# Fitting a nanobody around a target helix

A leucine on a helix sits at the centre of this binding site, with a threonine and an alanine nearby and loops and strands around it. The target is a pyridoxamine 5'-phosphate oxidase family protein from an Acidimicrobiia bacterium, and the binder is a 124-residue nanobody.

Target sequence: MEPITKAQCQRLLAEEPVGHLAVIADDEPYVTPISFVHMNDAVYLRTGPGRRLTALLAGGRCCIEVSRYSNEQGDWESVLVFGTAEVVEESGEEADAIGLLLVKYRNVFGSALAFSRPTPLAPQEVVVKVPIDEMSGRSSGAGFAPRTRPGRL

Starting nanobody: QVQLVESGGGLVQAGDSLTLSCAASGRTSSIKIMGWFRQHPGKEREFVASIIWSDGSTYYADSVKGRFTISRDDVKNMVYLQMNSLKPEDTAVYYCAASDKYRSLRNSRSYDYWGQGTQVTVSS

Backbone model:
Amino acid sequence: MEPITKAQCQRLLAEEPVGHLAVIADDEPYVTPISFVHMNDAVYLRTGPGRRLTALLAGGRCCIEVSRYSNEQGDWESVLVFGTAEVVEESGEEADAIGLLLVKYRNVFGSALAFSRPTPLAPQEVVVKVPIDEMSGRSSGAGFAPRTRPGRL
Amino acid sequence: QVQLVESGGGLVQAGDSLTLSCAASGRTSSIKIMGWFRQHPGKEREFVASIIWSDGSTYYADSVKGRFTISRDDVKNMVYLQMNSLKPEDTAVYYCAASDKYRSLRNSRSYDYWGQGTQVTVSS
Repeated sequence: MEPITKAQCQRLLAEEPVGHLAVIADDEPYVTPISFVHMNDAVYLRTGPGRRLTALLAGGRCCIEVSRYSNEQGDWESVLVFGTAEVVEESGEEADAIGLLLVKYRNVFGSALAFSRPTPLAPQEVVVKVPIDEMSGRSSGAGFAPRTRPGRL
Repeated sequence: QVQLVESGGGLVQAGDSLTLSCAASGRTSSIKIMGWFRQHPGKEREFVASIIWSDGSTYYADSVKGRFTISRDDVKNMVYLQMNSLKPEDTAVYYCAASDKYRSLRNSRSYDYWGQGTQVTVSS
């Protein structure tokens, strides 16, 4: 198990569609899958009312895991992001985050990999920002090769 | 606009119970969170308990957990604070607060609407 660079961590955050958000709910770990974007040294997600949002509003301390695996080769990469969540109130920042979510997930919306809708923010939804306090990554070895030109599909 | 009116404060003995009530009126359909704060003489307001209106989820300060219960009646737009096993250190002015936005539950700055407060005095 070897550490990976900041650039490799950022690539994983940009490319992988599924993250897992860990929060403390009623003094217990609570983990849910998320659709997310990395922007401005923070991770953004949209969420409606529920146990996840309640925990974020109660204290906001959280951890986001992003990983990818190859069963055939046994290779993996994993990134942990720690931070304290806050609700985005500024309309420009909110719009930027929503726009990046739409771009990132334009080809996966309607699949099992998208955990938020590609629509305007519903009245009960908020955008949550997790400024990155700490980020670390690990791999099974040399890590995955970088994806070639992601816009050339 | 939302108006909040507290009631139920008073003088009680240590070990007694007391229920505070908060009636919300005005544009109450916009409320997302409600809470109770208290202020000891010469100190800043401190968080006591809060409730998320949509699903009734609750949160408590460590100093009152297990003794106090926040609850709601969403038909009457009422929030209650049941206070059991009261101690002299619970003596304070208790405030009801509300916000029409999802924000940090523990931070008084998260709440836009406040009642006038009700005095609770617990004698030894």

Every structure and change in binding here is a computed prediction, unconfirmed by measurement. Numbering is sequential along each chain and follows no antibody scheme.

That leucine is the target's L57, which meets Y102 and L105 of the binder's CDR3 loop. The binder's CDR2 loop covers target T54 and A58. Each design adds mutations to the running best.

## 1. Y59V

Does Y59V, in CDR2, make the binder less sticky toward the target? No, it is predicted to be stickier, and this becomes the running best.

Both tyrosine and valine rest against target A58, so the contacts leave the gain unexplained. The compact valine may simply fit better beside the helix.

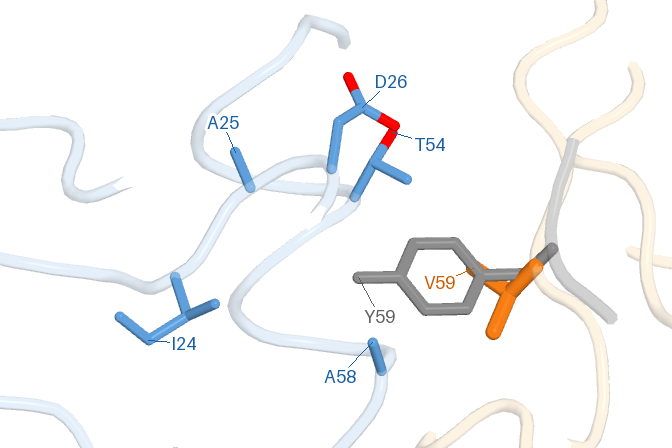
Y59V near target T54 and A58, with the old side chain gray, the new one orange and target residues blue. Throughout, dashed lines are the polar contacts of just the one model drawn; the text goes by what most predictions agree on, which may be fewer bonds.

## 2. S57D and S104Y

What effect do S57D in CDR2 and S104Y in CDR3 have? A favourable one: predicted binding improves, and both are carried forward.

Binder D57 keeps serine's packing against target T54 and adds a hydrogen bond to it. Where S104 only grazes target L57, the longer Y104 lies against L57 and A85 and hydrogen-bonds to the A85 backbone. Elsewhere, binder D55 gains a hydrogen bond to the target's G50 backbone, and binder Y102 to target Q124. Either mutation could be responsible.

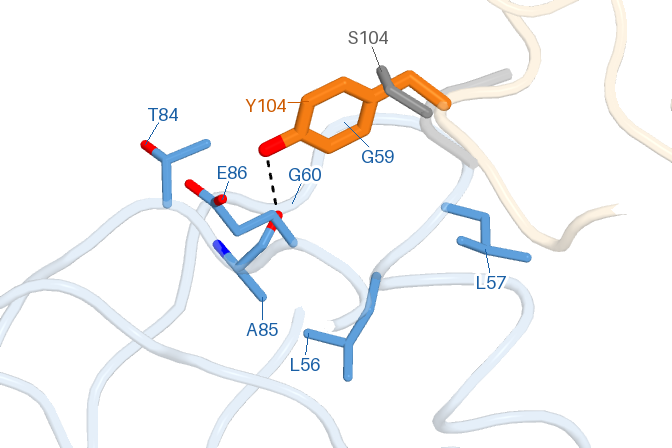
S104Y beside target L57, T84 and A85.

## 3. V59Y

How does V59Y alter recognition of the target? Predicted recognition worsens, so valine stays.

The restored tyrosine still meets target A58, but binder I52 loses its contact with target T54. The larger ring may disturb how CDR2 sits, which agrees with the first design.

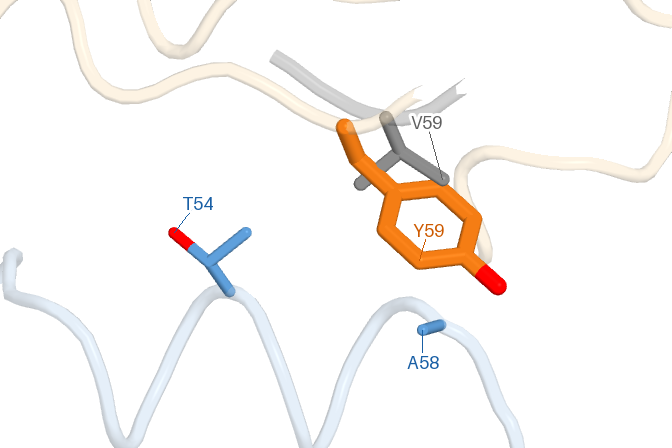
V59Y beside target T54 and A58.

## 4. Y104R and L105R

Is the design with Y104R and L105R worse than the running best? Yes, it is predicted to bind far worse.

The original CDR3 residues both press against target L57, and binder L105 also hydrogen-bonds to it, backbone to backbone. The variant cannot be placed reliably, so its contacts are unknown. Adjacent positive charges plausibly suit this nonpolar patch poorly.

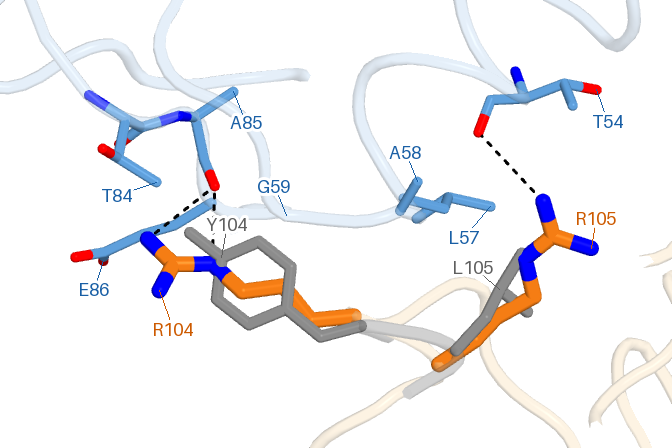
Y104R and L105R near target L57, A58 and A85.

## 5. D57V and R106Y

With D57V in CDR2 and R106Y in CDR3, is binding better, worse or the same? Far worse, by prediction.

No trustworthy arrangement of the complex emerges. Valine's side chain cannot reproduce the aspartate's hydrogen bond to target T54, and tyrosine may not replace the arginine's bond to the target's A58 backbone. Either change could matter.

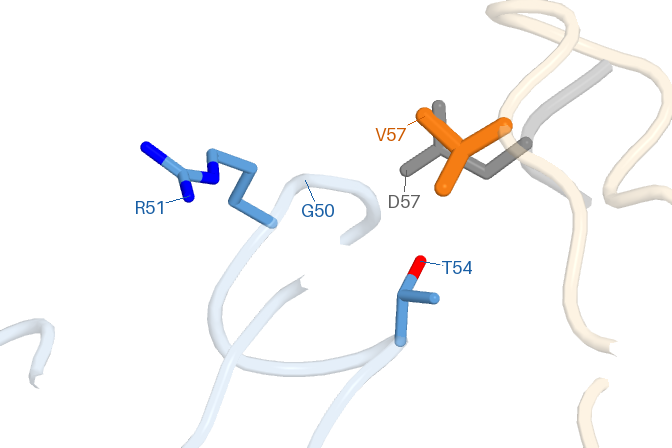
D57V beside target G50, R51 and T54.

## 6. Y102L and R106S

Do Y102L and R106S make the binder less sticky? Yes, it is expected to be far less sticky.

Leucine keeps the tyrosine's contacts with target L57 and V126, but loses L53 and the hydrogen bond to Q124. Serine gives up the arginine's bond to the target's A58 backbone and hardly reaches the helix. Both replacements may be too short.

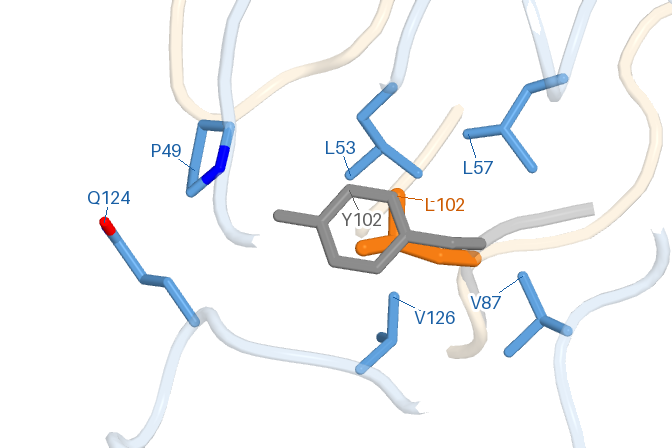
Y102L among target L53, L57, Q124 and V126.

## 7. D55P, D57P, Y102W and Y104N

What is the effect of D55P and D57P in CDR2 with Y102W and Y104N in CDR3? Strongly unfavourable: predicted binding falls sharply.

The prolines lose the hydrogen bonds to target G50 and T54. Tryptophan keeps target V126 but exchanges L53, L57 and the Q124 bond for P49 and V87. Asparagine only skims target L57 and lacks the A85 bond. The damage may be spread across both loops.

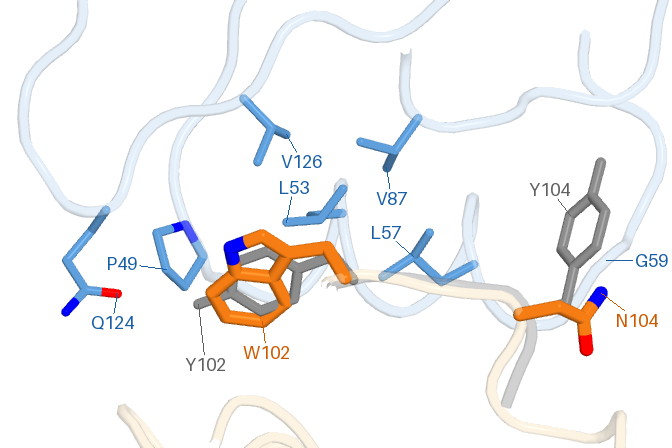
Y102W and Y104N near target P49, L57, V87 and V126.

## 8. K32R and V59F

How do K32R in CDR1 and V59F in CDR2 alter recognition? It is predicted to become far worse.

Binder K32 lies at the fringe, near target P123 and Q124, while binder V59 meets target A58. The variant's position is uncertain. Phenylalanine may share tyrosine's apparent trouble fitting here, though K32R could also contribute.

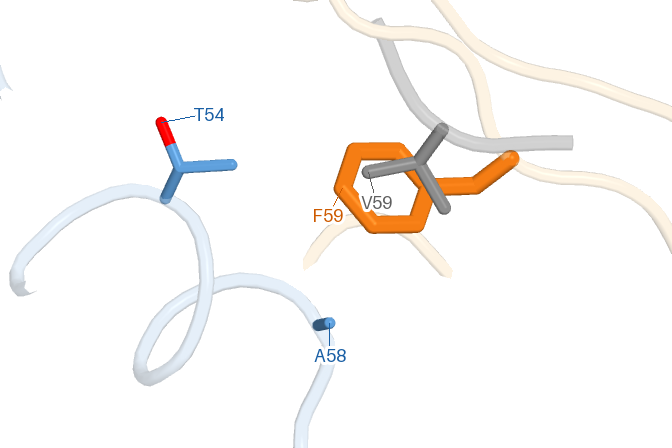
V59F beside target T54 and A58.

## 9. I52V, V59L, Y102I and L105D

Is the design with I52V, V59L, Y102I and L105D worse than the running best? Yes, its computed binding is far worse.

Without a dependable structure, only chemistry offers clues. The CDR2 mutations stay nonpolar opposite target T54 and A58. Y102I, however, removes the ring and hydroxyl that reach target L53 and Q124, and L105D puts a charge where leucine meets target L57.

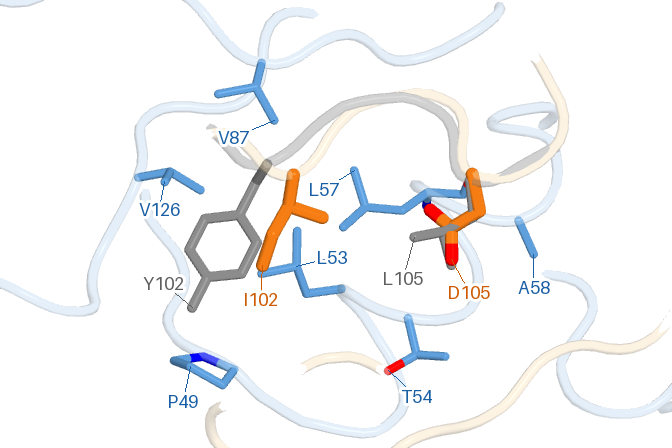
Y102I and L105D laid onto the earlier design's pose, near target L53, L57 and V126.

## 10. V59L, Y102F, L105Y and R106W

Do V59L, Y102F, L105Y and R106W leave binding better, worse or the same? The prediction is far worse.

The binder finds no convincing placement. Phenylalanine lacks the hydroxyl that probably bonds to target Q124, and the other mutations add bulk beside target L57 and A58. Crowding is possible, but no single cause is isolated.

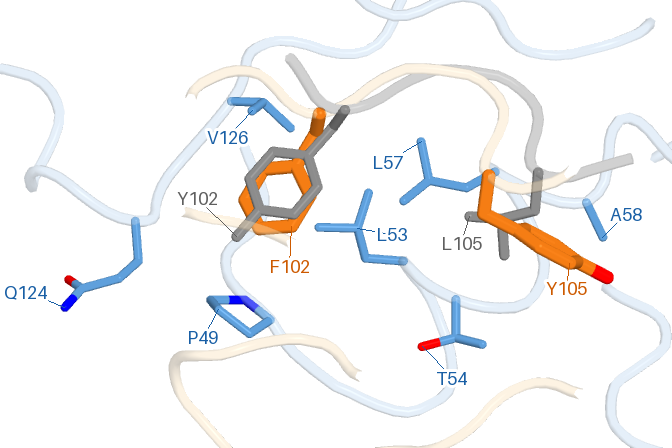
Y102F and L105Y near target L53, L57, A58 and Q124.

## 11. D55G, V59Y, Y102N and Y104V

With D55G, V59Y, Y102N and Y104V, is the binder less sticky? Yes, far less so in the prediction.

The new contacts cannot be read with confidence. The design removes both tyrosines around target L57 and the aspartate bonded to target G50. It also includes V59Y, already unfavourable alone.

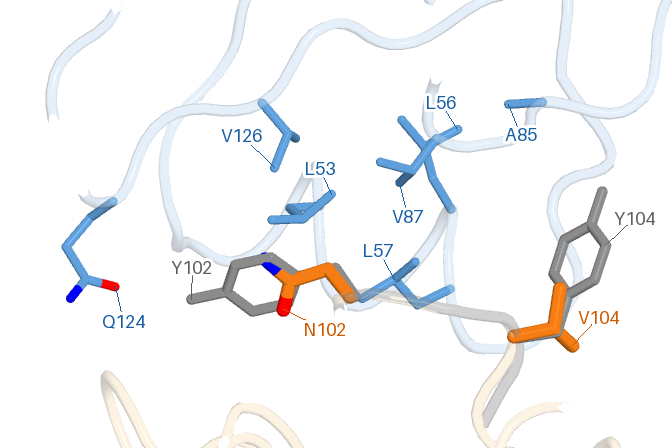
Y104V and Y102N laid onto the earlier design's pose, near target L57, A85 and Q124.

## 12. K32G, V59Y, K101L and Y104S

What do K32G, V59Y, K101L and Y104S do to binding? Predicted binding suffers badly, and the bound arrangement is unresolved.

Both binder lysines are peripheral, with K101 of CDR3 just brushing target E89. Likelier causes are the returning V59Y and the loss of binder Y104's hold on target L57 and A85.

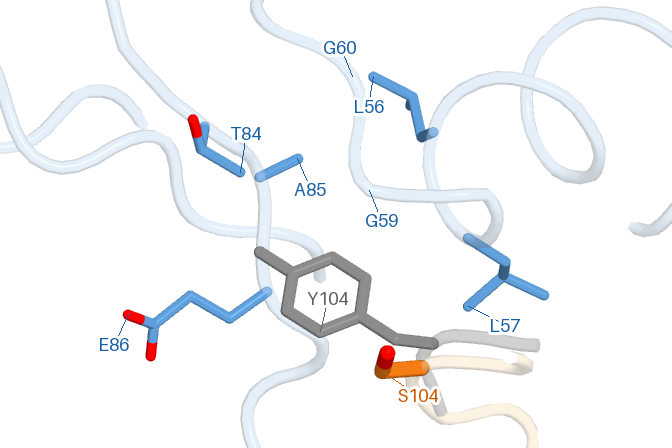
Y104S beside target L57, T84 and A85.

## 13. D55R and Y104V

How do D55R and Y104V change recognition? Modelled recognition worsens.

Arginine lies against target P49 and G50 but loses the aspartate's hydrogen bond to the G50 backbone. Valine scarcely reaches target L57 and A85, and has no hydroxyl to offer. The new packing apparently fails to cover these losses.

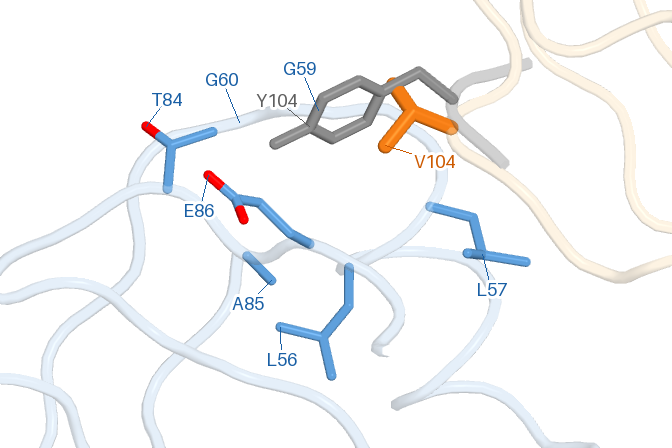
Y104V beside target L57, G59 and A85.

## 14. I52V, D57N, Y104I and L105M

Is the design with I52V, D57N, Y104I and L105M worse than the running best? No, predicted binding is about equivalent, though the mutations are not kept.

Valine and asparagine preserve the contacts with target T54, including the hydrogen bond. Methionine keeps leucine's packing and backbone bond with target L57. Isoleucine loses target A85 but rests on L57 and G59, while binder R106 gains packing against target A58. In this combination, the A85 bond seems dispensable.

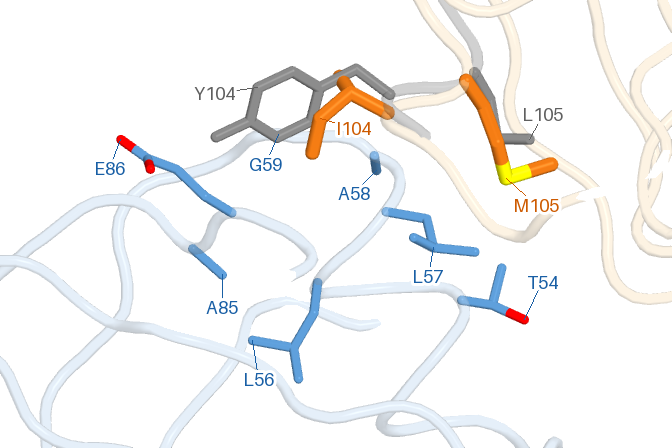
Y104I and L105M near target L57, G59 and A85.

## 15. I52V, S54A, D55S and R106H

With I52V, S54A and D55S in CDR2 and R106H in CDR3, is binding better, worse or the same? It is predicted to be better, and all four join the running best.

Valine maintains contact with target T54. Binder A54 settles against target P49 and Q124, which its predecessor only grazes. Binder S55 trades the bond to target G50 for packing against P49. Histidine keeps the bond to the target's A58 backbone and also leans on that residue. A closer fit around the nonpolar proline may help, but no mutation can take sole credit.

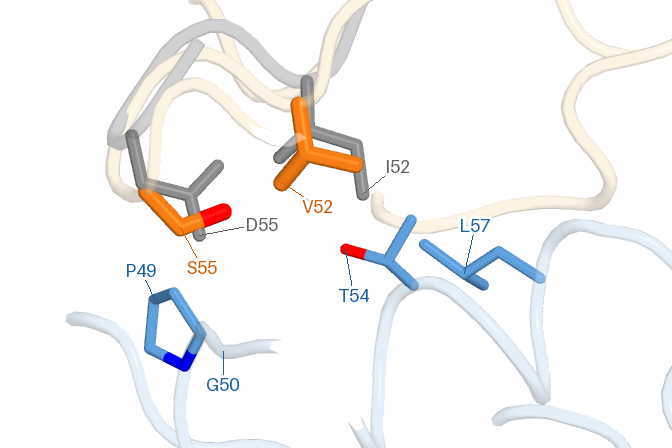
D55S and I52V near target P49, G50 and T54.

## 16. L105V

Does L105V make the binder less sticky? No, it is predicted to be about equally sticky, and leucine stays.

Valine retains both the packing and the hydrogen bond with target L57. That bond joins backbone atoms, which may explain why a smaller nonpolar side chain serves equally well.

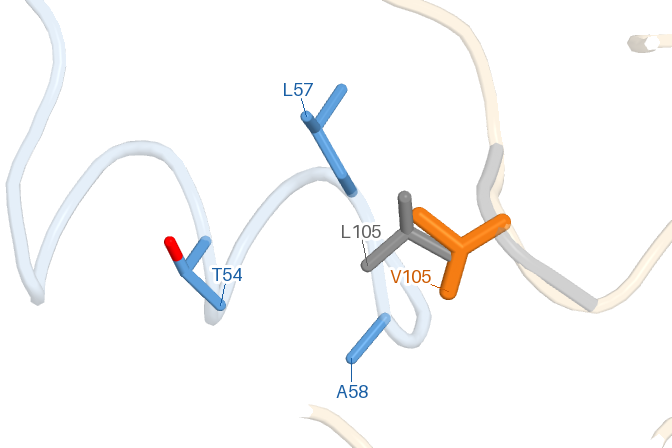
L105V beside target T54, L57 and A58.

## 17. D57R and R103L

What effect do D57R in CDR2 and R103L in CDR3 have? A very unfavourable one: predicted binding is far worse.

In the running best, binder D57 hydrogen-bonds to target T54 and the R51 backbone, while binder R103 forms a salt bridge with target E89. The variant yields no reliable complex. Leucine cannot make that bridge, and a long, positive arginine is probably a poor substitute for a short hydrogen-bond acceptor.

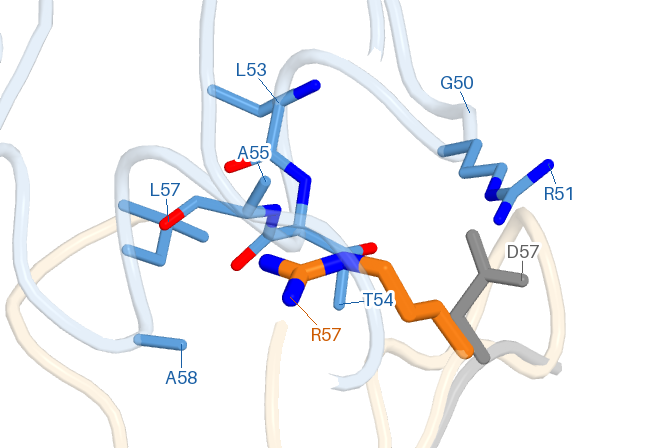
D57R laid onto the earlier design's pose, near target G50, R51 and T54.

## What this target wants

The overall best is design 15, predicted to bind far better than the start, with a confidently modelled interface. It carries I52V, S54A, D55S, S57D, Y59V, S104Y and R106H.

Final sequence: QVQLVESGGGLVQAGDSLTLSCAASGRTSSIKIMGWFRQHPGKEREFVASIVWASGDTVYADSVKGRFTISRDDVKNMVYLQMNSLKPEDTAVYYCAASDKYRYLHNSRSYDYWGQGTQVTVSS

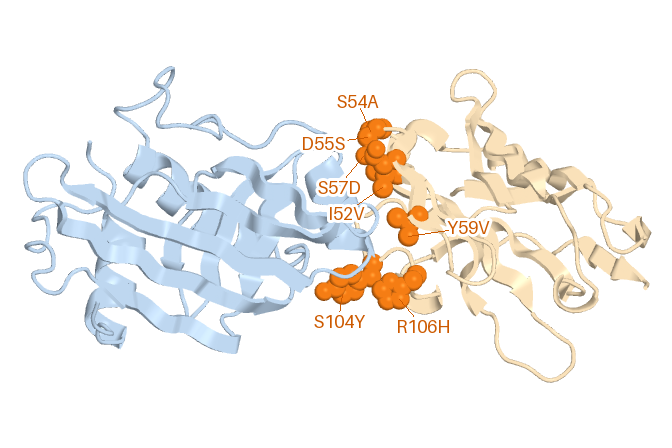
The final complex, with the target pale blue, the binder pale orange and side chains that differ from the start as orange spheres.

The predictions favour a CDR3 that surrounds target L57 with nonpolar surface. They prefer tyrosine at binder position 102, where every replacement fares far worse, though always alongside other mutations. Position 104 suits a side chain large enough to pack, such as tyrosine or, in one combination, isoleucine. Position 105 accepts leucine, valine or, in that same combination, methionine. At 106, histidine or arginine supplies a hydrogen bond to the target's A58 backbone.

In CDR2, the predictions favour compact residues: valine or isoleucine at 52, small side chains at 54 and 55 against target P49, a short acceptor such as aspartate at 57, and valine at 59, the only gain traced to a single mutation. The best design also retains salt bridges from binder R103 to target E89 and from framework K65 to target D27.

The predictions argue against aromatic rings at binder position 59. With less certainty, since the mutations come in groups, they also discourage charges at 104 and 105, small residues at 104, prolines in CDR2, and giving up the hydrogen bonds at 57 and 106.